Redesigning a minibinder against a PIN domain protein

The target was a PIN domain-containing protein from Asticcacaulis.

Target sequence: MTAVLDSSAVLALLWREKGCDIVETYLRDAMISTINLAEVYTKCTERSVDPGVVASVLAKQSVTIVDFSAPQALLAGKLRQQTKALGLSLGDRACLAVAMMERATVVTADKPWANVGLNLKIVVIR

Starting minibinder: MSEASRKLSKAEIRAIEREIETLFKMDKDGKLTPTLIRHIEELEERLAANGYTKFRDKLARYIARA

Structure prediction before any mutation:
Amino acid sequence: MTAVLDSSAVLALLWREKGCDIVETYLRDAMISTINLAEVYTKCTERSVDPGVVASVLAKQSVTIVDFSAPQALLAGKLRQQTKALGLSLGDRACLAVAMMERATVVTADKPWANVGLNLKIVVIR
Amino acid sequence: MSEASRKLSKAEIRAIEREIETLFKMDKDGKLTPTLIRHIEELEERLAANGYTKFRDKLARYIARA
């Protein structure tokens, strides 16, 4: 089972937030967009944690890093109409675009994602 | 795995020690996630193979709390 993690799920894993145990169960076959990874590294910097250390952790877990591509950018733009009422950011739509293209389960800590109305399996961890 | 037995330079030892220190800062209420514990264990094994056991006792406490 292939999962795509958004930044909130990864942050929960790293800082032991509510639902982190659920994220642990998806790591075996996990993916993350470079857009969401940049958000994780930004949060690391804000918290005075070297992002390179977190990069090593993710590499050891064999998490697949998915470069943000032009087809993904187009799909993320198209998703604006279905997601604007929920307030989903560009980073959120990048995660959804990867999930749609890979037919993967989304893992997130953000409850509004449960109502996105896309043909996707979405796991809200808390 | 096999990397755990490789002899490390002094600079590599210091880099690993700094990485472990950073990971311990990410605890919440004295606990770390299993993923971070496993990563620290792998790093500590590399240090121990080179005679450096500074973090052994601290790691054991986090494992016991898990």

All structures and outcomes below were computed with a structural model and have not been checked by experiment.

The first trial, E19D+L23M+K28R, was inferior to the starting design by the score. In the binder's first helix, Asp19 and Met23 lay against the target's Val53, as their predecessors had. In the loop that follows, Arg28 still touched the target's Arg16 but lacked the backbone hydrogen bond that Lys28 had made to it. That loss may have mattered, though the edits could not be judged separately. The starting design remained the parent, the best design so far and the base for further edits.

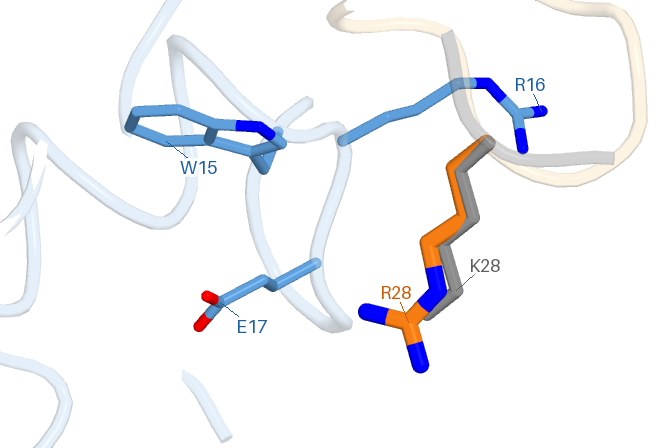
K28R near the target's Trp15, Arg16 and Glu17, with the old side chain in gray, the new one in orange and target residues in blue. Throughout, dashed lines are the polar contacts of just the one model drawn; the discussion ignores those that don't recur across predictions.

E19Q+P34N+T35Y was predicted to diminish binding sharply, and the model could not place the binder with confidence. Pro34 and Thr35, which opened the binder's second helix, had both met the target's Glu24, and Thr35 had also nestled against Leu13 and Gln61. A tyrosine may have been too large there, but without a reliable structure this was only a guess.

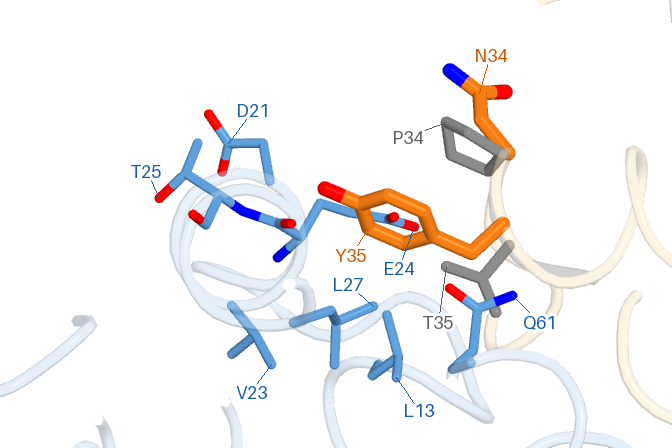
T35Y and P34N laid onto the parent's pose, near the target's Leu13, Glu24 and Gln61.

K28N+T33S+T35V proved superior by the score. Where Lys28 had bonded through its own backbone, Asn28 formed hydrogen bonds to the backbone of the target's Trp15 and Arg16, a job well suited to a short amide. Ser33 preserved the threonine's bond to the backbone of the target's Leu13. Val35 gave up hydrogen bonds to Glu24 but fitted against that target residue, Leu13 and Gln61, suggesting that shape could serve here without a hydroxyl. The binder's Leu32 also gained a backbone bond to Arg16. No single edit could take the credit, and all three passed into the new parent.

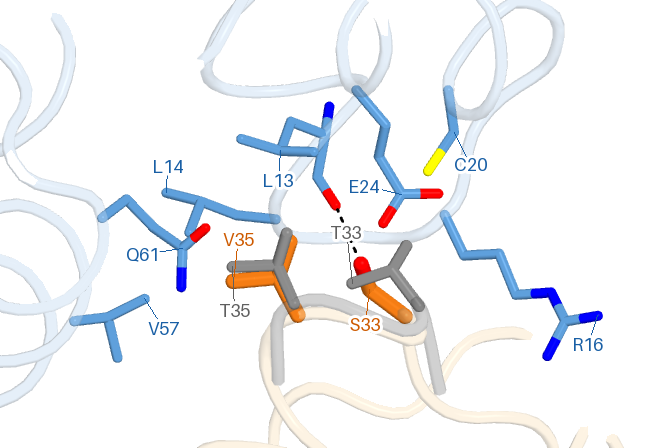
T35V and T33S among the target's Leu13, Leu14, Arg16, Glu24 and Gln61.

T22Q+S33G+L36A was predicted to diminish binding. Gln22, in the binder's first helix, found a hydrogen bond to the backbone of the target's Asp50. However, Gly33 lost the serine's bond to Leu13 and only grazed the target, while Ala36 in the second helix no longer reached the target's Leu14 and Val57. Removing a polar anchor and a hydrophobic contact probably cost more than the new bond returned.

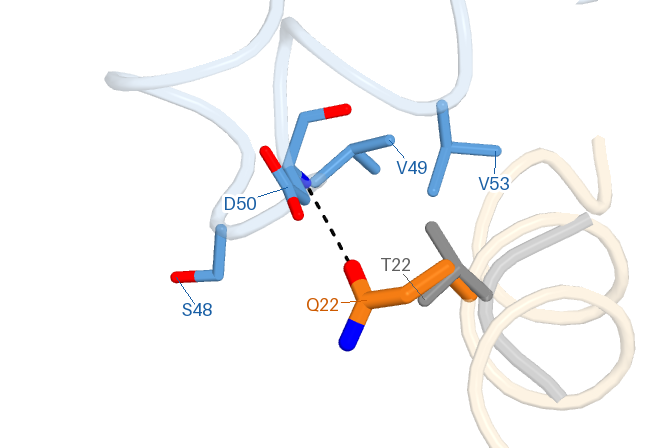
T22Q beside the target's Val49, Asp50 and Val53.

L23W+L32Q+R38S came out far inferior by the score. Trp23 extended the leucine's contact with the target's Val53 to Leu14 and Val57. Meanwhile, Gln32 lost the loop's backbone bond to the target's Arg16, and Ser38 could not replace the salt bridge from the binder's Arg38 to Glu24. The binder's Glu19, Thr22 and Met26 also lost contacts, so the bulky ring may have disturbed the first helix.

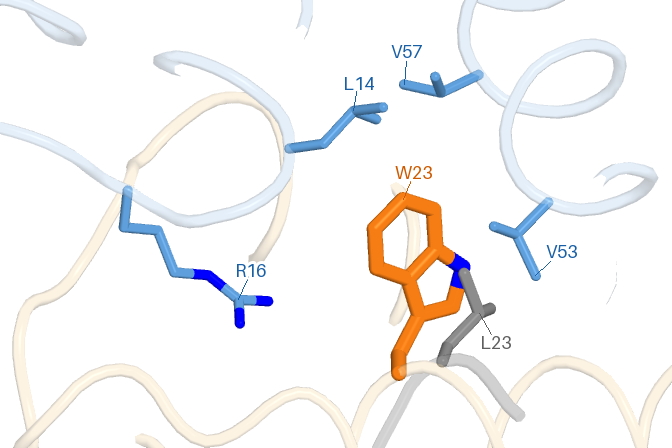
L23W with the target's Leu14, Val53 and Val57.

E19Q alone left the score essentially unchanged, and the parent was kept. Gln19 still touched the target's Val53 but lacked the glutamate's hydrogen bond to Ser56. Neither that bond nor the negative charge seemed important, which pointed to P34N or T35Y as the likelier trouble in the second trial.

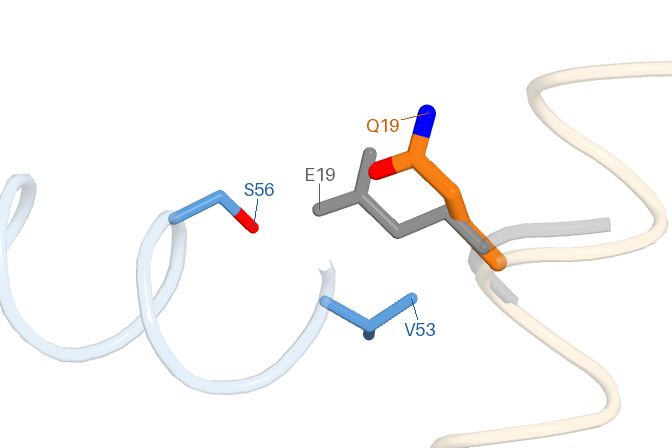
E19Q next to the target's Val53 and Ser56.

For N28M+L32D+L36V, the model predicted greatly diminished binding and gave no dependable arrangement of the complex. Methionine had no amide to reproduce Asn28's bonds to the target's Trp15 and Arg16, aspartate put a charge in place of the loop's hydrophobic Leu32, and valine offered less reach toward the target's Leu14 and Val57. Any of these could have contributed.

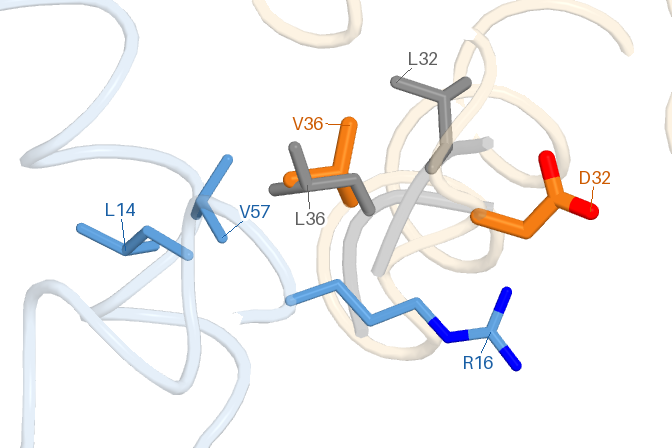
L36V and L32D near the target's Leu14, Arg16 and Val57.

K31P was inferior by the score. The loop's Lys31 had sat close to the target's Arg16, an awkward pairing of positive charges, and proline removed that charge while keeping contact. Yet the binder's Asn28 lost its bond to Arg16, and Met26 slipped off the target's Leu14. Proline restricts the backbone and has no amide hydrogen, so it may have bent the loop unfavorably.

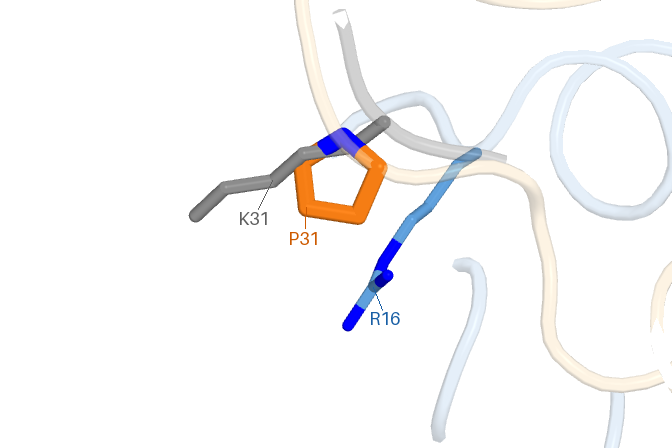
K31P beside the target's Arg16.

L23V scored about level with the parent and was not carried forward. The shorter side chain only brushed the target's Val53, where leucine had rested against it. This contact from the first helix apparently contributed little.

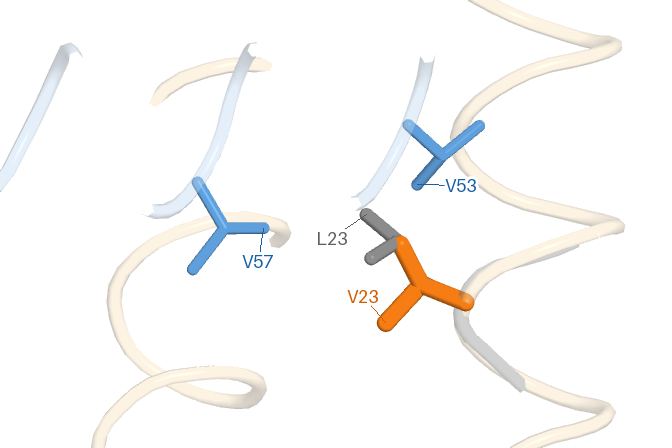
L23V near the target's Val53 and Val57.

M26F was predicted to boost binding. Met26, late in the binder's first helix, had occupied a hydrophobic patch formed by the target's Leu14, Trp15, Val49 and Val54. Phe26 kept Leu14, Trp15 and Val49, and reached Cys44 and Val53 instead of Val54. A broad, rigid ring probably filled this site better than a flexible chain, enough to offset losses such as the bond from the binder's Asn28 to Arg16. This design became the parent.

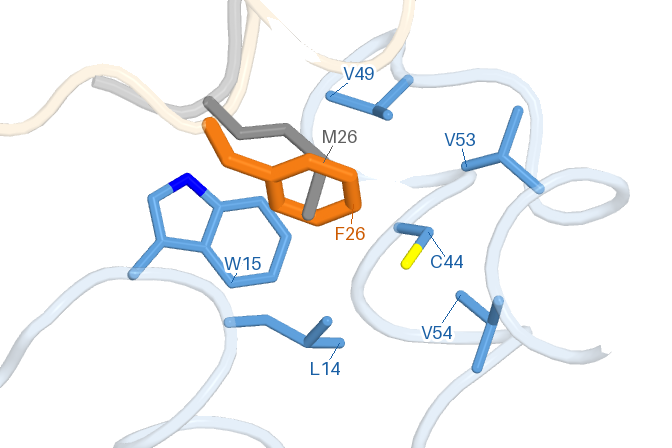
M26F among the target's Leu14, Trp15, Cys44, Val49, Val53 and Val54.

With F26Q, the design was far inferior by the score. Gln26 stayed against the target's Trp15 and Val49 and formed a hydrogen bond to Arg47, but it let go of Leu14, Cys44 and Val53, and the binder shifted on the target. A polar amide appeared to be a poor exchange for a ring in such oily surroundings.

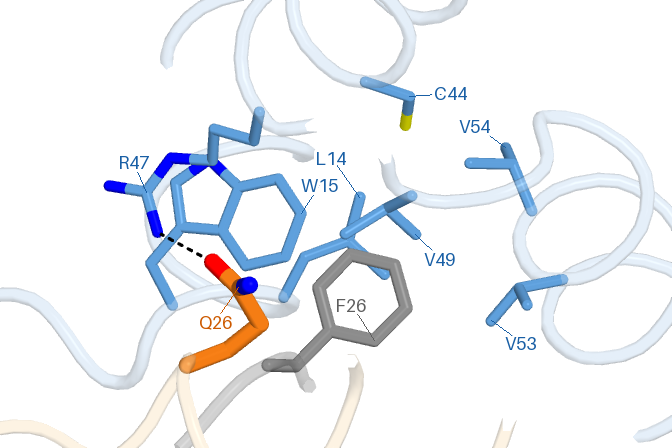
F26Q with the target's Leu14, Trp15, Cys44, Arg47, Val49 and Val53.

K31E+L36F+E42V was expected to diminish binding substantially. Glu31 turned the charge repulsion with the target's Arg16 into a salt bridge, while Val42, further along the second helix, gave up the glutamate's salt bridge to the target's Lys60. Phe36 touched Leu14 and Val57 on the target, just as leucine had. The lost bridge or a strained fit of the ring could have been responsible, and any benefit from Glu31 was hidden.

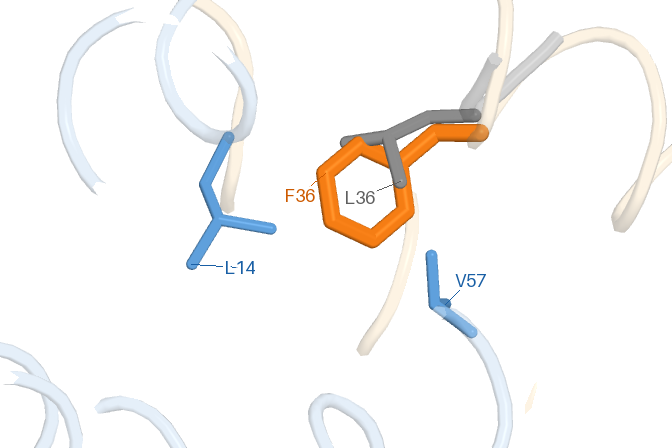
L36F against the target's Leu14 and Val57.

V35I made no appreciable difference to the score, so valine stayed. Ile35 met the same target residues, Leu13, Glu24 and Gln61. The site seemed to accept a slightly larger branched side chain without rewarding it.

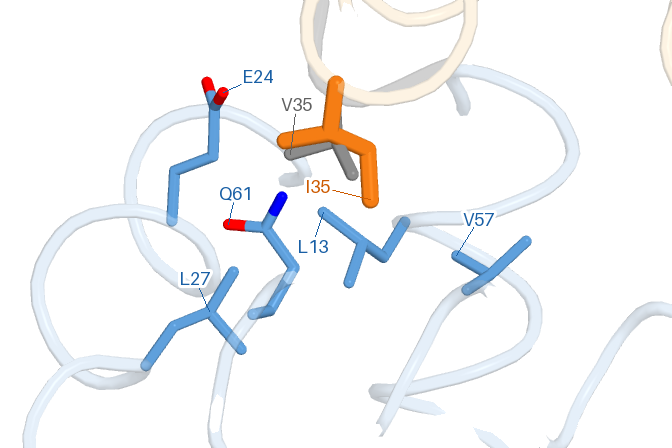
V35I among the target's Leu13, Glu24 and Gln61.

L36Y on its own was predicted to diminish binding severely, leaving the binder's placement uncertain. Leu36 had fitted against the target's hydrophobic Leu14 and Val57, where a large ring with a hydroxyl may have found neither room nor a polar partner. Together with the earlier multiple edits carrying alanine, valine or phenylalanine here, this suggested a narrow preference for leucine.

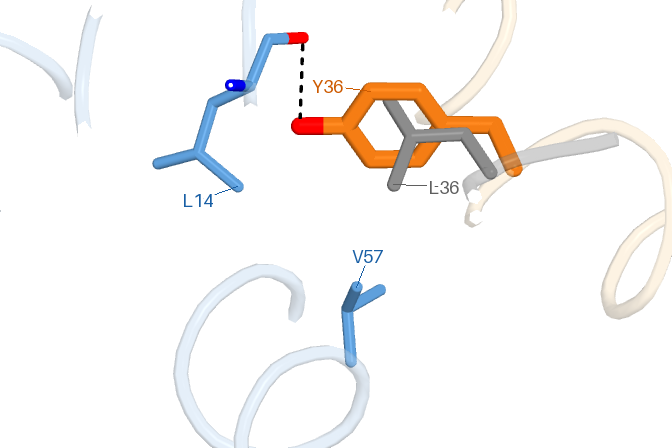
L36Y near the target's Leu14 and Val57.

N28F was markedly inferior by the score. Asn28 had hydrogen bonded to the backbone of the target's Trp15, whereas Phe28 made only glancing contact with that residue. The ring could not supply the bond and may also have suited the loop's shape poorly.

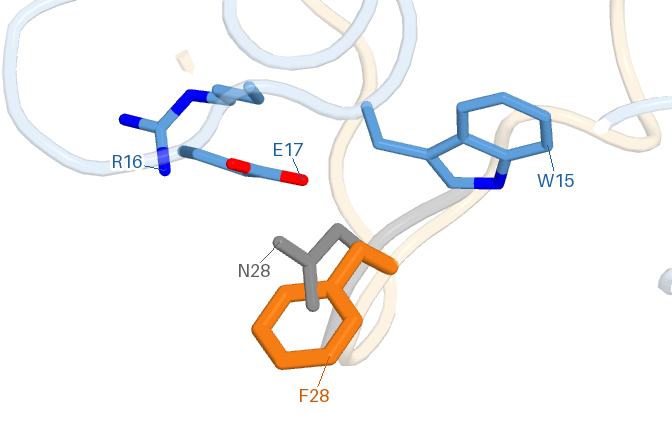
N28F near the target's Trp15, Arg16 and Glu17.

E19Q+S33F+H39E brought a prediction of much diminished binding, with no trustworthy structure for the complex. Phenylalanine removed the hydroxyl with which Ser33 could bond to the backbone of the target's Leu13, and added considerable bulk. Glutamate replaced the second helix's His39, which had lain against the target's Ser56 and Lys60. Since E19Q had been neutral in an earlier parent, the other two edits were the stronger suspects.

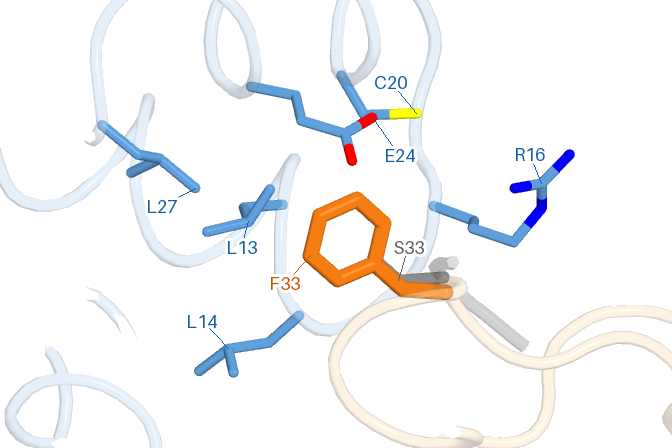
S33F near the target's Leu13, Leu14, Arg16 and Cys20.

The best design overall carried M26F+K28N+T33S+T35V. It was far superior to the start by the score, and its interface was predicted with confidence.

Final sequence: MSEASRKLSKAEIRAIEREIETLFKFDNDGKLSPVLIRHIEELEERLAANGYTKFRDKLARYIARA

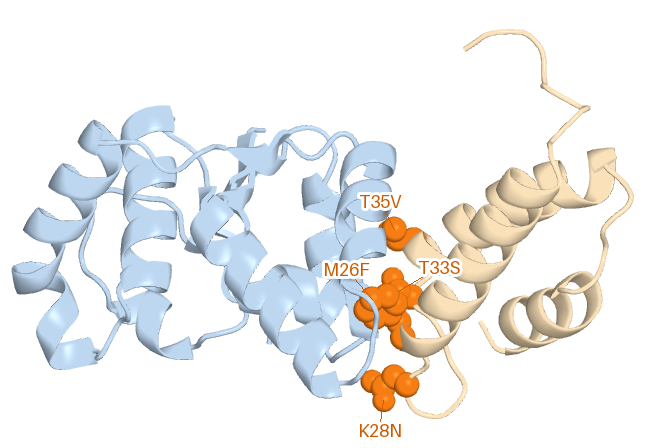
The final complex, with the target in pale blue, the binder in pale orange and the side chains that differ from the start as orange spheres.

For this target, the predictions favored two hydrophobic anchors on the binder: phenylalanine at position 26, in the patch around the target's Leu14, Trp15 and Val49, and leucine at 36, against Leu14 and Val57. Between them, they favored short polar loop residues that bond to the target's backbone, with Asn28 reaching Trp15 and Ser33 reaching Leu13, although serine's contribution was never isolated. Valine and isoleucine served equally at binder position 35, and positions 19 and 23 tolerated modest changes.

The predictions also leaned toward keeping the binder's Leu32, His39 and the salt bridges from Arg38 and Glu42 to the target's Glu24 and Lys60, though these were only altered in combination. The clearest things to avoid were a polar amide at binder position 26, an aromatic ring at 28, proline at 31 and tyrosine at 36.